The surface this antibody covers is a helix rich in charged side chains, the glycine and leucine at its end, part of a second helix, and a loop beside a pair of cysteines. It belongs to copper-exporting P-type ATPase A from Candidatus Ornithobacterium hominis.

Here is the target, possibly a single domain of that protein: MTTKIYKINGMQCTGCADSIVENIKKIENVADANVDFDSKSMSITGSPDEEVIQKVVEGLGYSLQN

And here is our starting Fv: VH: QVQLLQGGAGLLKPSETLSLTCAVYGGSVSDIILSWIRQPPGKGLEWIGEIKLARHTNYNPSLESRISISVDTSKNQVFLRVRFVTAADTAVYFCSGRVFDYEEYTLIYIWGQGTMVTVSS VL: DIVMTQSPLSLPVTPGEPASISCRSSQSLVSSSGRSNLVWYLQKPGQAPHLLIYLTSDRASGVPGRFSGSGSGTDFTLKISRVEVEDVGVYYCMQRSPNSLTFGQGTKLEIK

This is the structural model for those sequences.
């Protein structure tokens, strides 16, 4: 099982980090997820579809960077 | 199945405060980005501002000094206030939402029905 | 601030013929997937805008296959392969950045 790191643009509050984690964990094949507000990064453990990750993040008002 | 229903009075005099409501059905204000957008008669669409996930607001810089967007999560409603209105604020005002659909794995973009606001002279 | 510029602003068409609408942004629209968060709406008379395309090229549910979106960077295009009478209205592109939304001026599509 692999963990990937994503950079999130547009996150401007700590409560936003909790909402992102909650929603990412709803994605099929996500075993775990964490967001660090200070570094603006997210870790996802599992094998989710990358397109779904982008759509969820965009739906919450944020964007991903490689 | 998320739906937006708009409310608020549409006739104002100059210098009054515009107050509009957007009620969310079939979802939570805490899970969406909700934008206010207006359209003067015969003109294009102008973004006013947004509230993300019931927490963070962003405003159009040209309107920022006069607007506020707030939320009541217990009522699942978002509010727009525009202070010191003039004839230039006459427009149809829309609320618009964006949310992820976990059943279909798609983004859903939804719009309220619009509220005509007229500022008399 | 990101300015979105549409062309043409008026687009008379004959039913059955193709149509193409251009949208240009003043800044490159960045996306991690290579697809920009660029949206196309249709506003029919007396209605709120309806979503046609999101993420540059994804059709919204229920949108006919004759609509397609493409582009990257600063240049984006909406194509209608065969215009039908129900396609009349004003088409808007919209960019969505994390902190702002910007609409193009609109393109009025009408039957000539």
């Amino acid at each position: 099982m692999t963990t990937k790191i994503y950079k999130i643009n547009g996150m401007q509050c700590t409560g936003c980090a909790d909402s992102i984690v909650e929603n990412i964990k709803k994605i099929e094949n996500v075993a775990d997820a964490n967001v660090d507000f200070d570094s603006k990064s997210m870790s996802i453990t599992g094998s989710p579809d990358e397109e779904v990750i982008q759509k969820v993040v965009e739906g919450l008002g944020y964007s991903l960077q490689n | 199945q998320v739906q937006l229903l708009q409310g608020g009075a549409g006739l104002l005099k100059p210098s009054e405060t515009l107050s509009l409501t957007c009620a969310v059905y079939g979802g939570s204000v805490s899970d969406i980005i909700l934008s206010w957008i207006r359209q003067p008669p015969g003109k294009g669409l102008e973004w006013i501002g947004e509230i993300k996930l019931a927490r963070h607001t962003n405003y159009n810089p040209s309107l920022e000094s006069r607007i506020s967007i707030s939320v009541d999560t217990s009522k699942n409603q978002v509010f727009l206030r525009v202070r010191f209105v003039t004839a230039a604020d006459t427009a149809v005002y829309f609320c618009s939402g964006r949310v992820f659909d976990y059943e279909e794995y798609t983004l859903i973009y939804i719009w309220g029905q619009g509220t005509m606001v007229t500022v008399s002279s | 601030d990101i300015v979105m510029t549409q062309s043409p602003l008026s687009l008379p068409v004959t039913p059955g013929e193709p149509a193409s609408i251009s949208c240009r942004s003043s800044q490159s629209l960045v996306s991690s997937s290579g697809r920009s968060n660029l949206v196309w709406y249709l506003q029919k008379p007396g209605q709120a805008p309806h979503l046609l395309i999101y993420l540059t090229s994804d059709r919204a549910s229920g949108v006919p296959g004759r609509f397609s979106g493409s582009g990257s960077g600063t240049d984006f295009t909406l194509k209608i392969s065969r215009v039908e009478v129900e396609d009349v209205g004003v088409y808007y592109c919209m960019q969505r950045s994390p902190n702002s939304l910007t609409f193009g001026q609109g393109t009025k599509l009408e039957i000539k």

Every structure and binding outcome we discuss is computed, and none is measured in an assay. Numbering runs sequentially along each chain, without an antibody scheme. Binder residues carry VH or VL, and unlabelled residues are the target's.

At the start, CDR-H3 lies against K26, V52, K55 and V56, while CDR-H1 and CDR-H2 cover G59 to Y62 and the loop around Q12. The light chain meets the helix's polar side chains E51, Q54, K55 and E58. We compare each mutant with the parent sequence, meaning the best design so far.

## Mutant 1: VH Y102Q

We begin in CDR-H3 with VH Y102Q, which underperforms in silico. The tyrosine hydrogen-bonds to the side chain and backbone of N23 and rests against K26 and V56. The glutamine cannot be placed reliably, so we can only infer that losing the broad ring is costly. We keep the tyrosine.

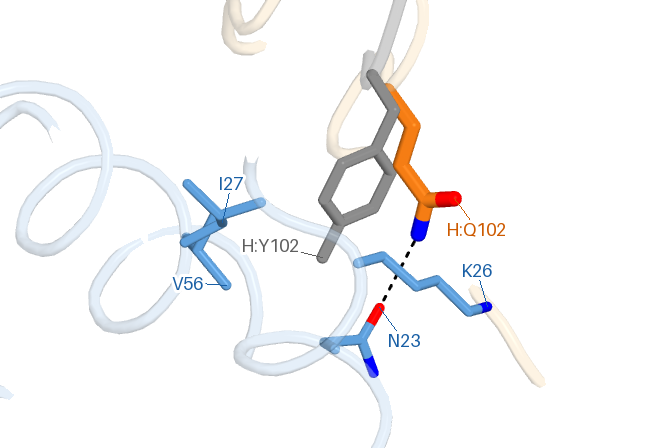
VH Y102Q, with the old side chain gray, the new one orange, and target residues N23, K26, I27 and V56 blue. In every panel, a dashed line is a polar contact in that particular model; a bond that most other predictions lack is treated as absent in the text.

## Mutant 2: VH R98M

In the same loop, VH R98M is predicted to strengthen binding. Arginine donates a hydrogen bond to the E58 backbone, whereas methionine only grazes E58 and G59. Elsewhere, VL S32 gains a bond to the Q65 backbone. Perhaps a neutral side chain is easier to bury here than a charge. The swap enters the parent sequence.

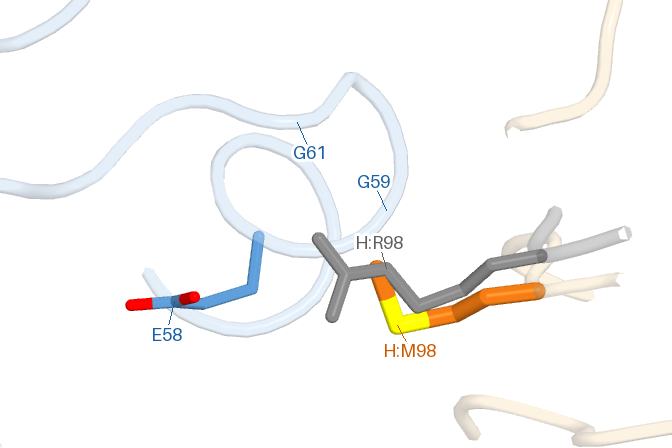
VH R98M beside target residues E58, G59 and G61.

## Mutant 3: VH I33V

VH I33V, in CDR-H1, comes out ahead in the prediction. Isoleucine touches L60 and G61, and valine, a carbon smaller, retains just L60. The shorter branch may fit the helix end more comfortably, though the contacts alone don't explain the gain. We carry valine forward.

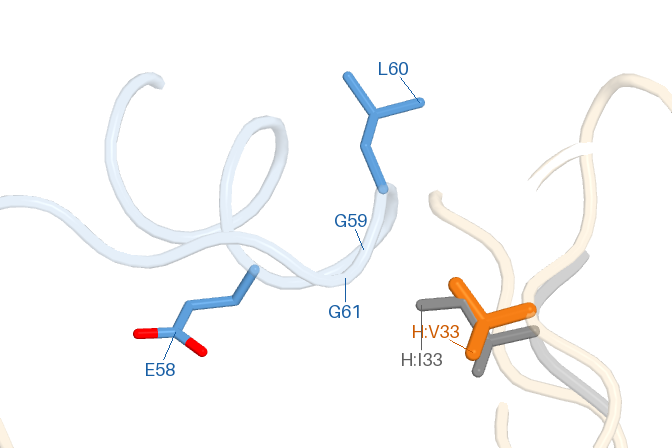
VH I33V with target residues E58, G59, L60 and G61.

## Mutant 4: VL L55M

Over in CDR-L2, VL L55M leaves predicted binding about the same. Leucine leans on K55, while the more flexible methionine settles against Q54, and VL P98 picks up contact with Y62. This looks like an even trade between neighbours on the helix. Leucine stays.

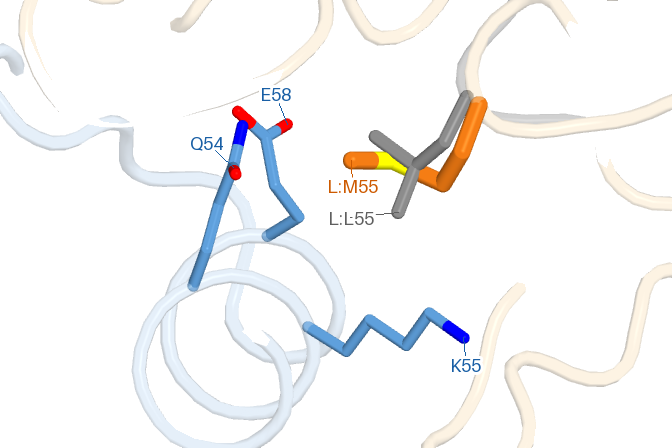
VL L55M near target residues Q54, K55 and E58.

## Mutant 5: VL L55F

A ring at that position, VL L55F, comes out level in the prediction. Phenylalanine keeps K55 and spreads onto Q54 and E58, and VL P98 again meets Y62. Extra hydrophobic surface apparently earns little against these polar residues, so the parent sequence is unchanged.

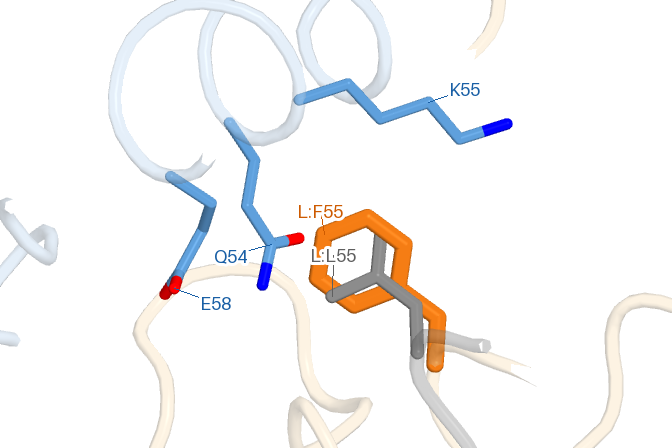
VL L55F alongside target residues Q54, K55 and E58.

## Mutant 6: VH Y102H

Back in CDR-H3, VH Y102H roughly matches the parent sequence in silico. Histidine hydrogen-bonds to N23 and lies against N23 and K26. It gives up V56 and the N23 backbone bond, and VL S32 loses its bond to the N66 backbone. Set beside glutamine, this suggests that a flat ring matters more than any particular hydrogen bond. Histidine is not adopted.

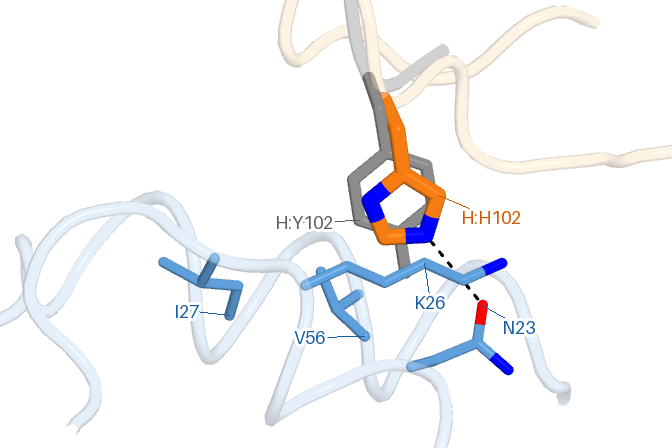
VH Y102H among target residues N23, K26, I27 and V56.

## Mutant 7: VH H56Q, VH Y102F and VL G34R

Made together, VH H56Q, VH Y102F and VL G34R are predicted to boost binding. In CDR-H2, the histidine engages only Q12. Glutamine, whose amide can both donate and accept, hydrogen-bonds to Y62 and the backbones of G10 and Q12 while nestling against Q12 and C16.

VH F102, lacking the hydroxyl, loses the hydrogen bonds to N23, but its ring covers N23, K26 and V56. In CDR-L1, where glycine hardly reaches Q54, arginine forms a salt bridge with E50 and lies along Q54 and L64. Meanwhile, VH R55 gains contact with C13, and VL S32 slips off N66. All three swaps go forward, though this mutant cannot tell us which deserves credit.

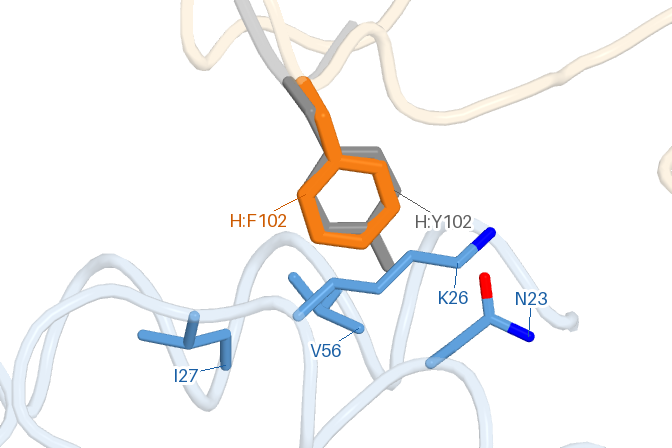
VH Y102F with target residues N23, K26, I27 and V56.

## Mutant 8: VL R35K

The CDR-L1 swap VL R35K makes no appreciable difference to predicted binding. Either residue forms a salt bridge with E51 and bonds through its own backbone to Q54. Lysine avoids arginine's close approach to the positive K55, but that relief brings no evident benefit. We retain arginine.

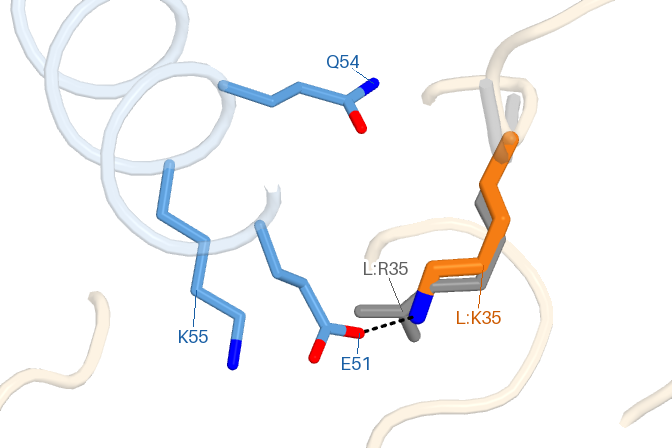
VL R35K facing target residues E51, Q54 and K55.

## Mutant 9: VL S36A

Next door, VL S36A ties with the parent sequence in silico. Neither serine nor alanine makes lasting contact with the target, which may be why the hydroxyl is dispensable. VH M98 gains contact with E58, to no clear effect. Serine remains.

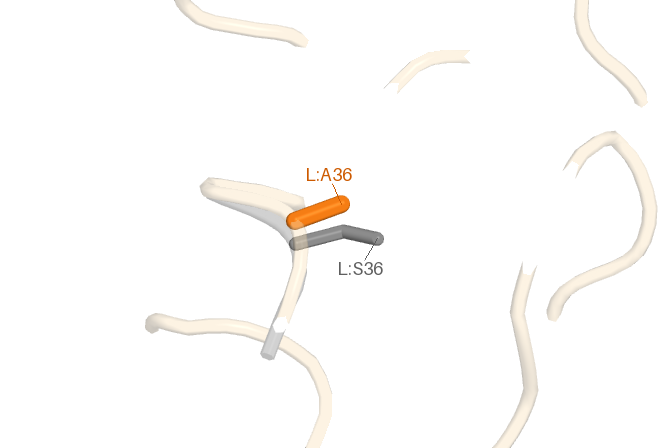
VL S36A, with no target residue near enough to be drawn.

## Mutant 10: VL S31H

With VL S31H, also in CDR-L1, predicted binding holds steady. In the current parent sequence the serine merely brushes L64, and the larger histidine finds no stable partner. There seems to be little to lose here, and we leave the serine in place.

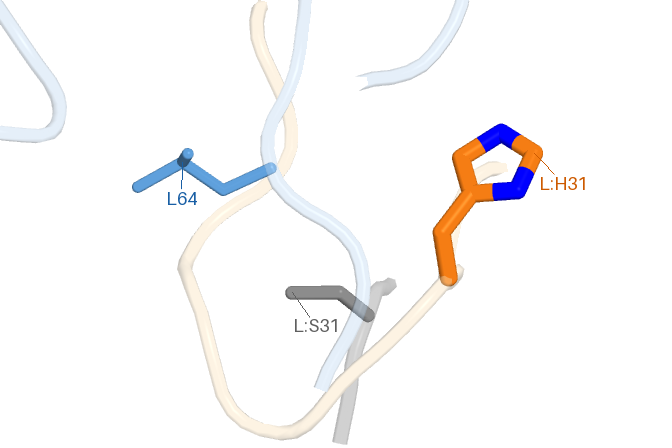
VL S31H near target residue L64.

## Mutant 11: VH F100Y, VL S32T and VL P98I

The combination of VH F100Y, VL S32T and VL P98I finishes about even in the prediction. The tyrosine sits on K55 and V56 just as phenylalanine does. Threonine turns serine's glancing contact with N66 into a hydrogen bond. In CDR-L3, isoleucine keeps proline's contact with N9 but loses G10.

Further off, VH Q56 and VH N58 gain hydrogen bonds to Q12, and VH Q56 presses on Y62, while VH Y105 loses both V52 and its bond to the E28 backbone. Gains and losses may cancel, but we cannot separate them. None of these swaps is kept.

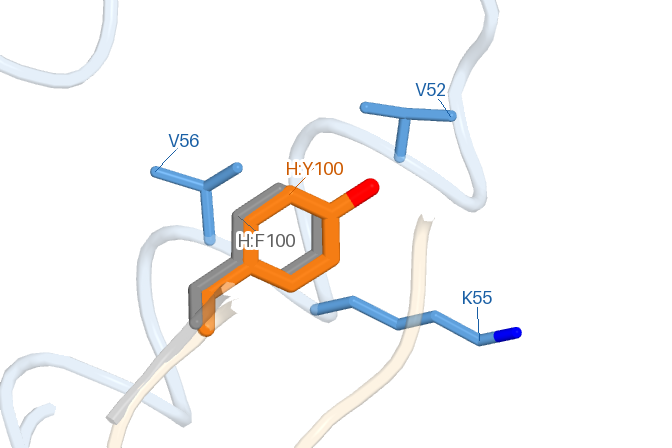
VH F100Y against target residues V52, K55 and V56.

## Mutant 12: VH V99W

VH V99W, in CDR-H3, outperforms the parent sequence in silico. Valine and tryptophan both only skim G59, so target contacts don't account for this. The large ring might brace the loop or its packing within the antibody, but that is conjecture. Tryptophan joins the parent sequence.

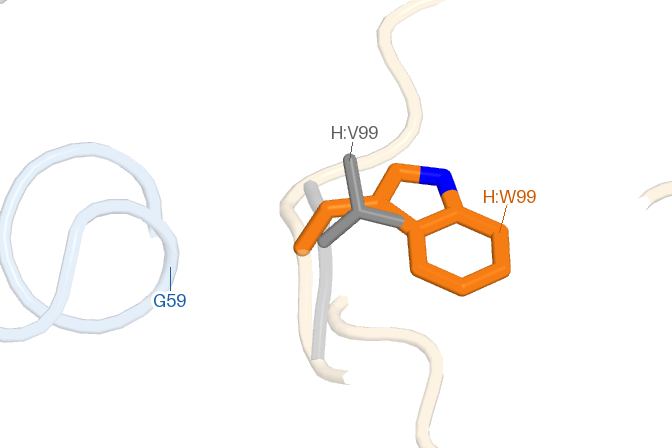
VH V99W beside target residue G59.

## Mutant 13: VL R35K

On this new background, VL R35K is again neutral in the prediction. Lysine preserves the E51 salt bridge and the backbone bond to Q54, and removes the close approach to K55. This time, VL R34 also loses its salt bridge with E50. We stay with arginine.

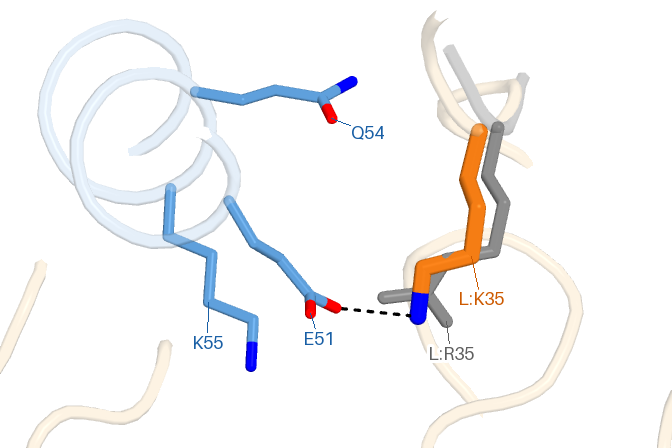
VL R35K with target residues E51, Q54 and K55.

## Mutant 14: VH L53H

In CDR-H2, VH L53H is predicted neither to strengthen nor to weaken binding. Leucine touches only L60. Histidine contacts C16, S19, L60 and Y62 and hydrogen-bonds to Y62 and the L60 backbone, while VH Q56 adds a bond to Q12. Possibly the cost of stripping water from a polar ring offsets these additions. Leucine is retained.

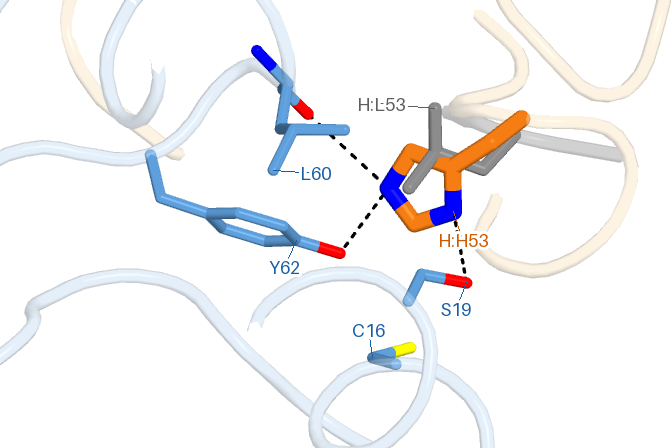
VH L53H among target residues C16, S19, L60 and Y62.

## Mutant 15: VL R34G

Restoring the original glycine with VL R34G performs on a par with the parent sequence in silico. The E50 salt bridge and the L64 contact disappear, leaving a faint touch on Q54. The arginine therefore looks dispensable on this background, which hints that mutant 7 owes its gain to one or both VH swaps. The parent sequence keeps VL R34.

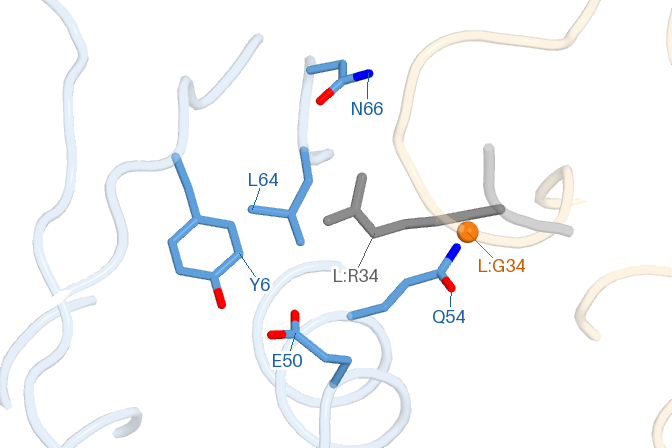
VL R34G with target residues Y6, E50, Q54, L64 and N66.

## The design and its target

The best design overall is mutant 12, carrying VH I33V, VH H56Q, VH R98M, VH V99W, VH Y102F and VL G34R. It comes out far ahead of the start in the prediction, and its interface is modelled with confidence.

Here is its sequence: VH: QVQLLQGGAGLLKPSETLSLTCAVYGGSVSDIVLSWIRQPPGKGLEWIGEIKLARQTNYNPSLESRISISVDTSKNQVFLRVRFVTAADTAVYFCSGMWFDFEEYTLIYIWGQGTMVTVSS VL: DIVMTQSPLSLPVTPGEPASISCRSSQSLVSSSRRSNLVWYLQKPGQAPHLLIYLTSDRASGVPGRFSGSGSGTDFTLKISRVEVEDVGVYYCMQRSPNSLTFGQGTKLEIK

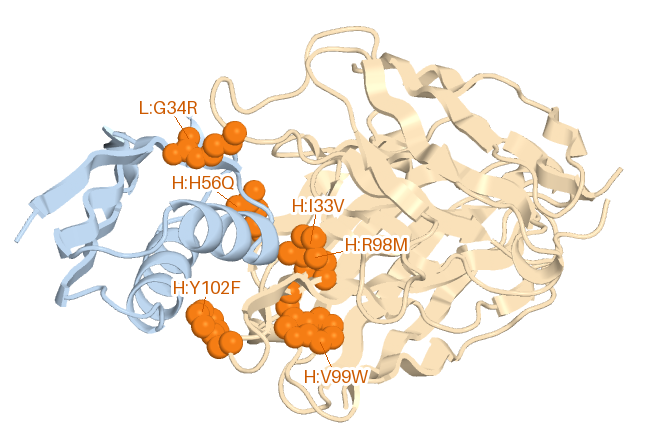
The whole final complex, with the target pale blue, the binder pale orange, and side chains that differ from the start as orange spheres.

So what does this target want? The predictions favor a largely nonpolar CDR-H3, with a ring at VH 100 over K55 and V56 and another at VH 102 against N23, K26, I27 and V56, supported by VH Y105 and VH L107. Around G59 and L60, they prefer methionine to arginine at VH 98, valine to isoleucine at VH 33, and, for unclear reasons, tryptophan to valine at VH 99.

Around that core, the modelled interface is polar. VH K52 bonds to the G61 backbone, and an amide at VH 56 links the Q12 loop with Y62, though that swap is never tested alone. A positive side chain at VL 35, arginine or lysine, meets E51, while VL D58 pairs with K55 and VL N37 with E58.

The predictions argue against replacing the VH 102 ring with glutamine, and against adding contacts for their own sake. A larger hydrophobe at VL 55, a hydrogen-bonding ring at VH 53 and a salt bridge from VL 34 each engage more of the target, yet leave predicted binding about where it is.